Q: The target is ribonuclease VapC from Actinomycetes, with this sequence: MIVVDASVWVDLLRGVLPSGYADRIRIAGCVSPPHVDFEVGSALIRLARRGELEFDQARELIAAFSTHPVERIREPVDSVTAVGMIDNATYADAGYIALAQRLACPLMTLDDGMQKAARIHGVEVMGASG

The starting binder is this nanobody: QVQLQESGGGLVQAGGSLRLSCTTSGFTFRNLRNSWFRQAPGEEREFVGAISSSGRSTDYADSVKGRFTISRDNAKNTFYLQMNSLKTEDTAVYYCARLDLGEDGSLYQVWGQGTQVTVSS

Computed backbone of the complex, before any changes:
Amino acid sequence: MIVVDASVWVDLLRGVLPSGYADRIRIAGCVSPPHVDFEVGSALIRLARRGELEFDQARELIAAFSTHPVERIREPVDSVTAVGMIDNATYADAGYIALAQRLACPLMTLDDGMQKAARIHGVEVMGASG
Amino acid sequence: QVQLQESGGGLVQAGGSLRLSCTTSGFTFRNLRNSWFRQAPGEEREFVGAISSSGRSTDYADSVKGRFTISRDNAKNTFYLQMNSLKTEDTAVYYCARLDLGEDGSLYQVWGQGTQVTVSS
């Protein structure tokens, strides 16, 4: 089981995710907190506003992710646990770390800041190779 | 089972042009996006550009904007990479890929085998 953040999903949807990460996602059960949907959407729309992705493509990719079978898991306690992590992460990023900590499973993210924060809080970071 | 086959690679002089083709065969899920990547020796595979399934949307890496064009012919199950004003740093194995959406909502990235492009000075 792997907690997967929005940066990984966005790069998968854009077709730029390194193959090692894509293989790990297909093999392991994936979970994300429910706010992943809006974070993925926000990132794709931001790319479109910058001219790095067409708006029609962004809409199609958002729609495709909305049906992805990733399990969207949250418990109210994760919101409290995440408060203890805000010195090292945004509150939204801390939500992923708190979920991974509670489930005792690795976190997959392409964001160097989130990787560092996860390690500080005792969460294993899943790399491309296993 | 879906298969992708690249063709059109070869040796070309700097400043020249080359057109790569990627032909799809076998059973496919719903296509979302078709992409070209390249990999030079000792380097990681890098994104070149992509085209949406309808052909209406394209995006490119900064290093190739204005020189490379992606197009598709849905009747032939083929998409293309037109490479103009080639430079020696464009030398690489070029791979095509598709991103497809499965019936269960899963995303599938499928790769071709690659074709060599060599740009001589």
């Amino acid at each position: 089981m792997i907690v997967v953040d929005a940066s990984v999903w966005v790069d998968l949807l854009r077709g730029v995710l390194p193959s090692g990460y894509a293989d790990r996602i297909r093999i392991a059960g994936c979970v994300s907190p429910p706010h992943v949907d809006f974070e993925v959407g926000s990132a794709l729309i931001r790319l479109a506003r910058r001219g790095e992705l067409e708006f029609d493509q962004a809409r199609e990719l958002i729609a495709a992710f909305s049906t992805h079978p990733v399990e969207r898991i949250r418990e109210p306690v994760d919101s409290v646990t995440a408060v203890g992590m805000i010195d090292n992460a945004t509150y939204a990023d801390a939500g992923y770390i708190a979920l991974a900590q509670r489930l005792a499973c690795p976190l997959m993210t392409l964001d160097d800041g989130m990787q560092k924060a996860a390690r500080i809080h005792g969460v294993e970071v899943m790399g491309a190779s296993g | 089972q879906v298969q992708l086959q690249e063709s059109g690679g070869g040796l070309v002089q700097a400043g020249g042009s080359l057109r790569l083709s990627c032909t799809t065969s076998g059973f496919t899920f719903r296509n979302l996006r078709n992409s070209w990547f390249r990999q030079a020796p000792g380097e990681e595979r890098e994104f070149v550009g992509a085209i949406s399934s309808s052909g209406r949307s394209t995006d490119y890496a900064d290093s190739v904007k204005g020189r490379f064009t992606i197009s598709r012919d849905n009747a032939k199950n083929t998409f293309y990479l037109q490479m103009n004003s080639l430079k020696t740093e464009d030398t690489a194995v070029y791979y095509c890929a598709r991103l497809d959406l499965g019936e269960d909502g899963s995303l599938y990235q499928v790769w071709g085998q690659g074709t060599q492009v060599t740009v001589s000075s």

How does it sit on the target?

A: All structures and outcomes here are computed predictions, with no laboratory measurement behind them. Residues are numbered sequentially along each chain, not by an antibody scheme.

In the binder's CDR1, R30 forms a salt bridge with target E60, L32 lies against E60 and A64 and makes a backbone hydrogen bond to Q57, and R33 bonds to the backbone of target R14. Framework F37 covers target V16, and S57 in CDR2 meets target E54. From CDR3, L99 rests on target L13, L101 on A64, L107 on L12, L13 and H68, and Q109 on G15.

Q: What does the mutation S52L do in CDR2?

A: The mutant is predicted to bind more tightly and becomes the incumbent, the design that further mutations build on. Serine only grazes target Q57, whereas leucine packs against Q57 and E60, probably filling space beside that helix. Binder R33 and the backbone of A50 gain hydrogen bonds to Q57 as L32 loses its own, and binder R56 gains a salt bridge with E60.

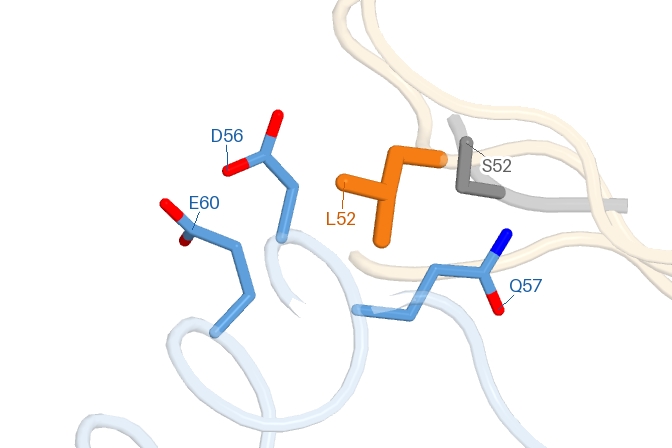
S52L with target D56, Q57 and E60, showing the old side chain in gray, the new one in orange and target residues in blue. Dashes in these pictures mark polar contacts in a single prediction; some don't hold up in repeat predictions, and the text doesn't count them.

Q: And N34S, in CDR1?

A: It scores below the incumbent, so N34 stays. Neither side chain makes steady contact with the target. The salt bridge from binder R56 to target E60 disappears, but the contacts do not explain why.

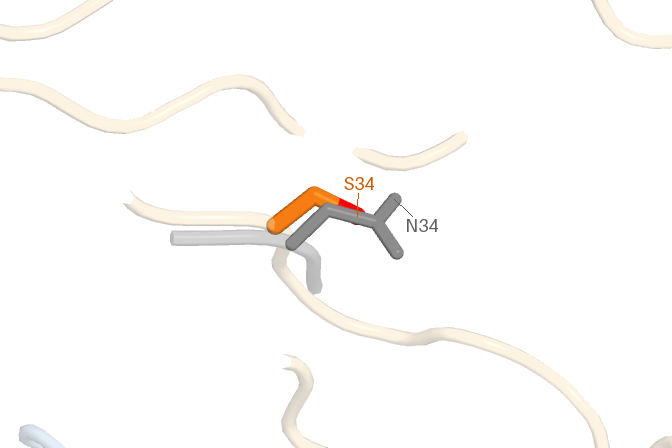
N34S, with no target residue near enough to draw.

Q: How does T58Y fare in CDR2?

A: The predicted effect is strongly negative. Threonine just brushes target E54 and Q57, and with tyrosine the binder cannot be placed reliably. The ring may be too large for this spot.

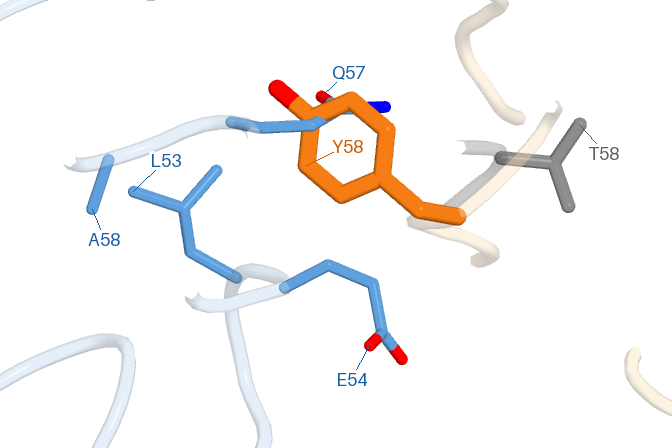
T58Y laid onto the earlier design's pose, with target L53, E54, Q57 and A58.

Q: What about its neighbour, S57H?

A: This mutant is predicted to bind far more weakly. Binder S57 makes a backbone hydrogen bond to target Q57, while the histidine version has no dependable pose. A bulkier side chain may keep the backbone from approaching so closely.

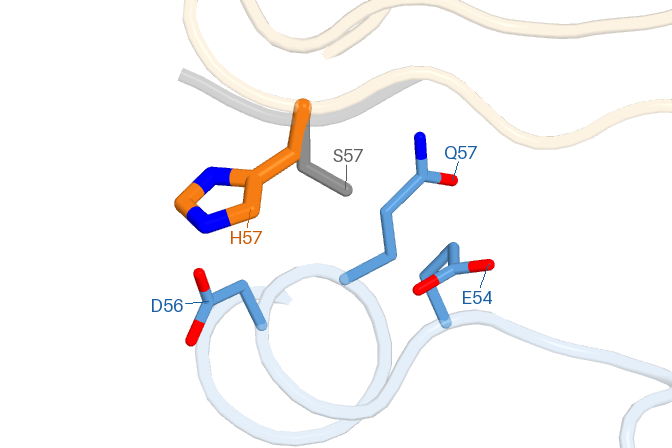
S57H laid onto the earlier design's pose, with target E54, D56 and Q57.

Q: And I51Y, in the same loop?

A: It scores far below the incumbent. Isoleucine hardly reaches target Q57, yet tyrosine leaves the binding arrangement uncertain. So faint a contact explains little, and I51 may instead support the loop's shape.

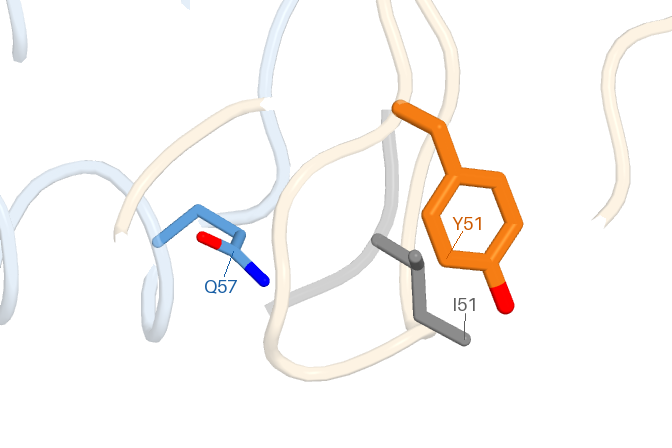
I51Y with target Q57.

Q: What does reversing a CDR2 charge with D59R do?

A: Predicted binding is much weaker. Aspartate lies against target L53 and E54, close to the negative charge of E54. Arginine might seem the better partner, but it yields no credible pose, perhaps because it is too long for the space.

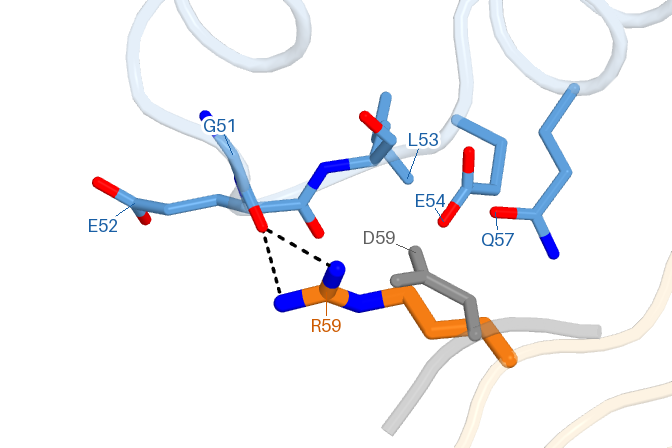
D59R with target G51, E52, L53, E54 and Q57.

Q: What happens with R33T in CDR1?

A: It scores above the incumbent and replaces it, so S52L/R33T goes forward. Arginine hydrogen-bonds to target Q57 and the R14 backbone. Threonine instead bonds to the backbone of target L13 and nestles against R14 and G15.

The pose shifts, with binder R30 and L32 gaining packing on target E60, and R30 a salt bridge to it. Binder F37 leaves target G15, L52 leaves E60, and A50 loses its backbone bond to Q57. A short polar side chain plausibly fits the end of the target's helix better than a long, charged one.

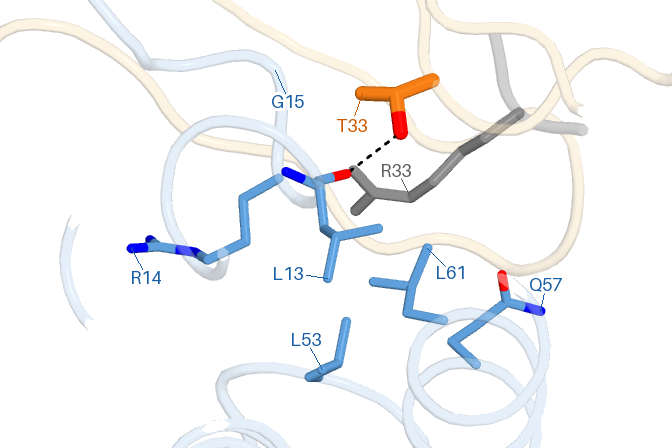
R33T with target L13, R14, G15, L53, Q57 and L61.

Q: How about R56N in CDR2?

A: Predicted binding is essentially unchanged, and R56 stays. Its backbone hydrogen bond to target E54 gives way to a glancing contact between asparagine and Q57. Neither that bond nor the positive charge seems essential in this pose.

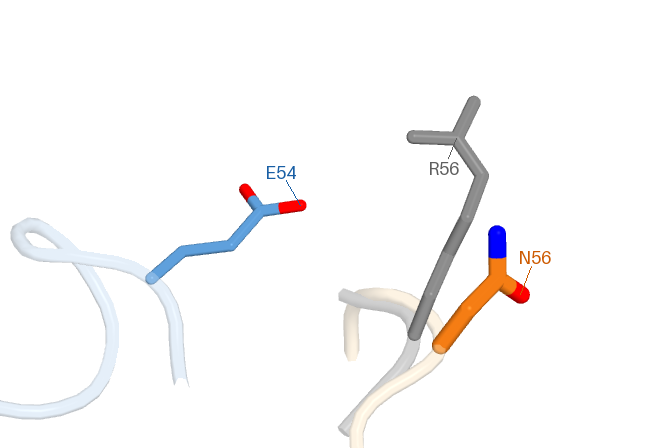
R56N with target E54.

Q: What does T33Y do in CDR1?

A: The predicted effect is large and negative. Threonine fits against target L13, R14 and G15, while tyrosine gives no trustworthy placement. Since threonine also outscores arginine, this position appears to prefer a small residue.

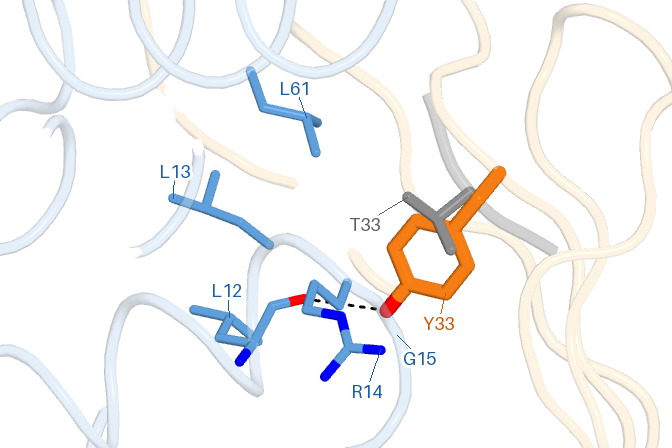
T33Y with target L12, L13, R14, G15 and L61.

Q: And S106Y, in CDR3?

A: It scores about level with the incumbent and is not kept. Serine touches target P69, and tyrosine reaches R26 and H68 as well. Binder L32 gains contact with target L61 and S57 bonds to the E54 backbone, but binder S54 loses its backbone bond to Q57. A wider contact surface does not necessarily improve the prediction.

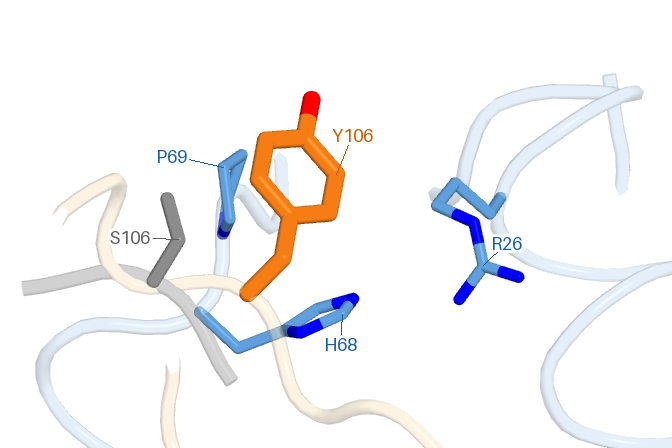
S106Y with target R26, H68 and P69.

Q: How does L101F, also in CDR3, compare?

A: It is predicted to bind far more weakly. Both side chains rest on target A64, but with phenylalanine, binder R30 stops packing against E60, and the backbone bonds from binder S54 to Q57 and G105 to T67 vanish. The rigid ring may push the binder off its seat along this helix.

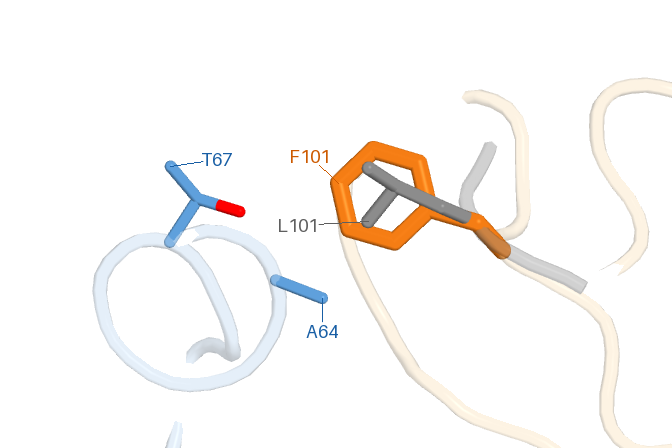
L101F with target A64 and T67.

Q: What about S35T in CDR1?

A: This mutant scores far below the incumbent. Threonine keeps serine's hydrogen bond to the backbone of target G15. However, binder F37 loses target L17, and G105 and L107 lose backbone bonds to target T67 and H68, respectively. One extra methyl group may be enough to tilt a close-fitting interface.

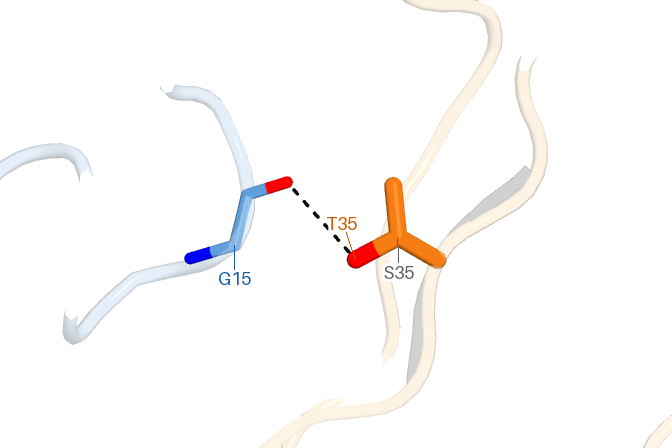
S35T with target G15.

Q: And L107S, in CDR3?

A: Its predicted effect is strongly negative. Leucine packs against target L13 and H68 and makes a backbone hydrogen bond to H68. With serine there is no convincing pose, probably because a small polar group cannot replace that hydrophobic cover.

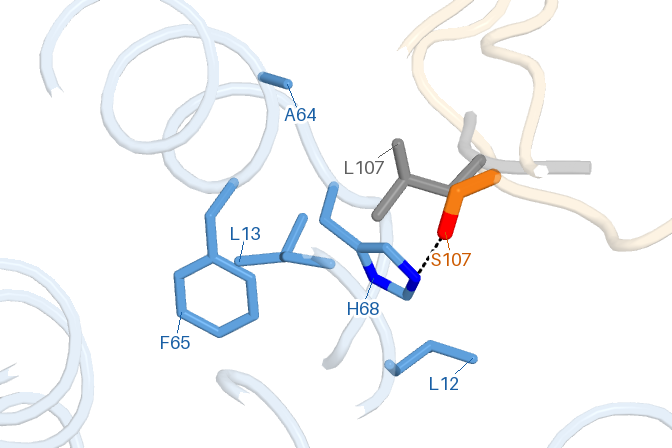
L107S with target L12, L13, A64, F65 and H68.

Q: What does S35N do in CDR1?

A: It is predicted to bind much more weakly. Serine bonds to the target G15 backbone, whereas the asparagine mutant cannot be positioned with confidence. Taken with S35T, this suggests that hydrogen bonding is not enough and the side chain must also be very small.

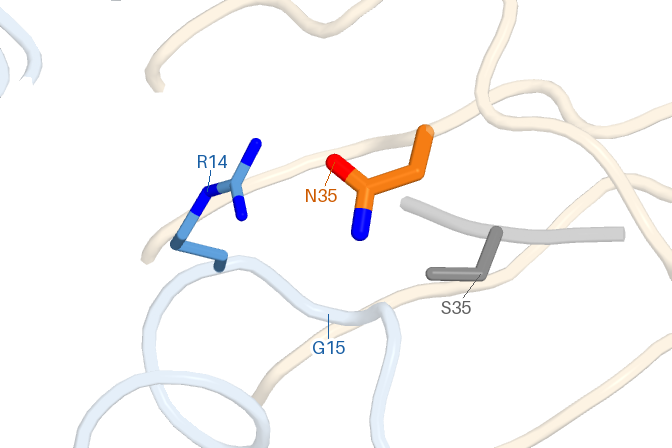
S35N with target R14 and G15.

Q: How does G105L fare in CDR3?

A: It scores below the incumbent. Glycine makes backbone hydrogen bonds to target T67 and H68, while leucine merely leans on T67. Binder F37, L107 and Y108 gain packing on target P18, L12 and R26, respectively. Against that, binder R30 and L101 lose packing on E60 and A64, and S54 loses its backbone bond to Q57. Glycine probably permits a close approach that the new packing cannot make up for.

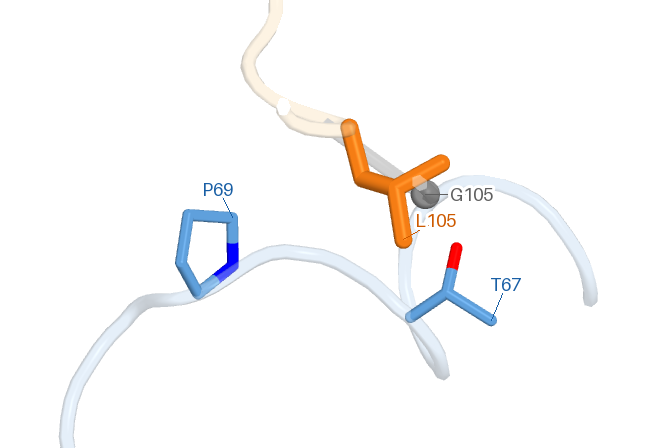
G105L with target T67 and P69.

Q: And G55L, in CDR2?

A: Predicted binding is far weaker. Glycine only skims target E54 and Q57, and leucine leaves the pose unresolved. The loop may need glycine to turn, or may lack room for a side chain.

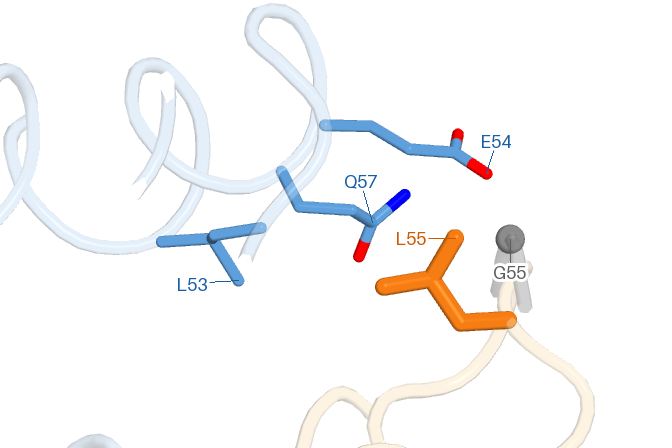
G55L laid onto the earlier design's pose, with target L53, E54 and Q57.

Q: What about L52D, in the same loop?

A: It scores far below the incumbent. Leucine lies against target L53 and Q57, while aspartate gives no reliable complex. Burying a charge beside L53 is likely to be costly, and leucine's advantage over serine also points to a preference for nonpolar packing.

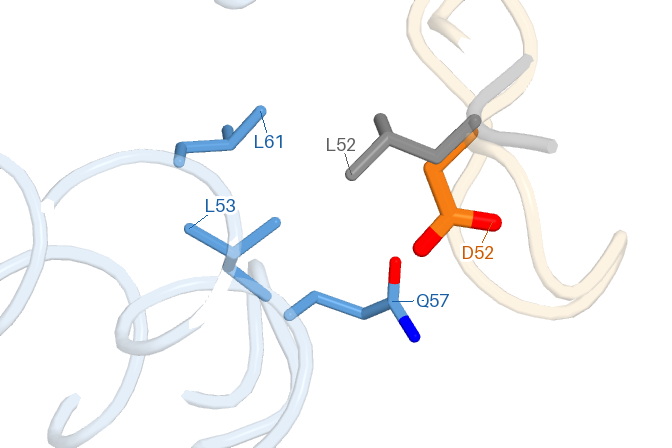
L52D laid onto the earlier design's pose, with target L53, Q57 and L61.

Q: Which design comes out best overall?

A: S52L/R33T does. It scores far above the start, though confidence in its predicted interface is only moderate. Its sequence is: QVQLQESGGGLVQAGGSLRLSCTTSGFTFRNLTNSWFRQAPGEEREFVGAILSSGRSTDYADSVKGRFTISRDNAKNTFYLQMNSLKTEDTAVYYCARLDLGEDGSLYQVWGQGTQVTVSS

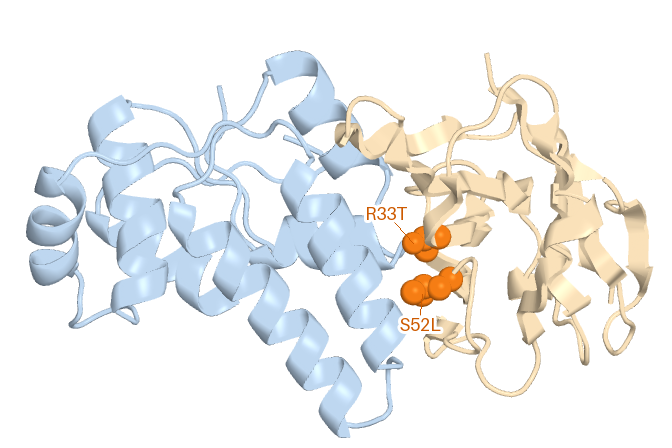
The whole final complex, with the target in pale blue, the binder in pale orange and the S52L/R33T side chains as orange spheres.

Q: What does this target want from a binder?

A: Along the target's L13 to G15 backbone, the predictions favor small hydroxyl side chains, threonine at binder position 33 and serine at 35. They favor leucine at 52 against target L53 and Q57, at 101 against A64, and at 107 against L13 and H68. Glycine is preferred at 55, and at 105, where the backbone bonds to target T67 and H68.

Other contacts help carry the modelled interface but are untested by mutation. Binder L32 and L99 add hydrophobic packing, framework F37 and F47 cover target V16, and binder R30 and D59 form salt bridges with target E60 and R14, respectively.

The predictions argue against aromatic rings at binder positions 33, 51, 57, 58 and 101, larger side chains at 35, 55 and 105, serine at 34, arginine at 59, and small polar or charged replacements for L52 and L107. Overall, they favor compact residues where the backbones come close, and leucines where there is nonpolar surface to cover.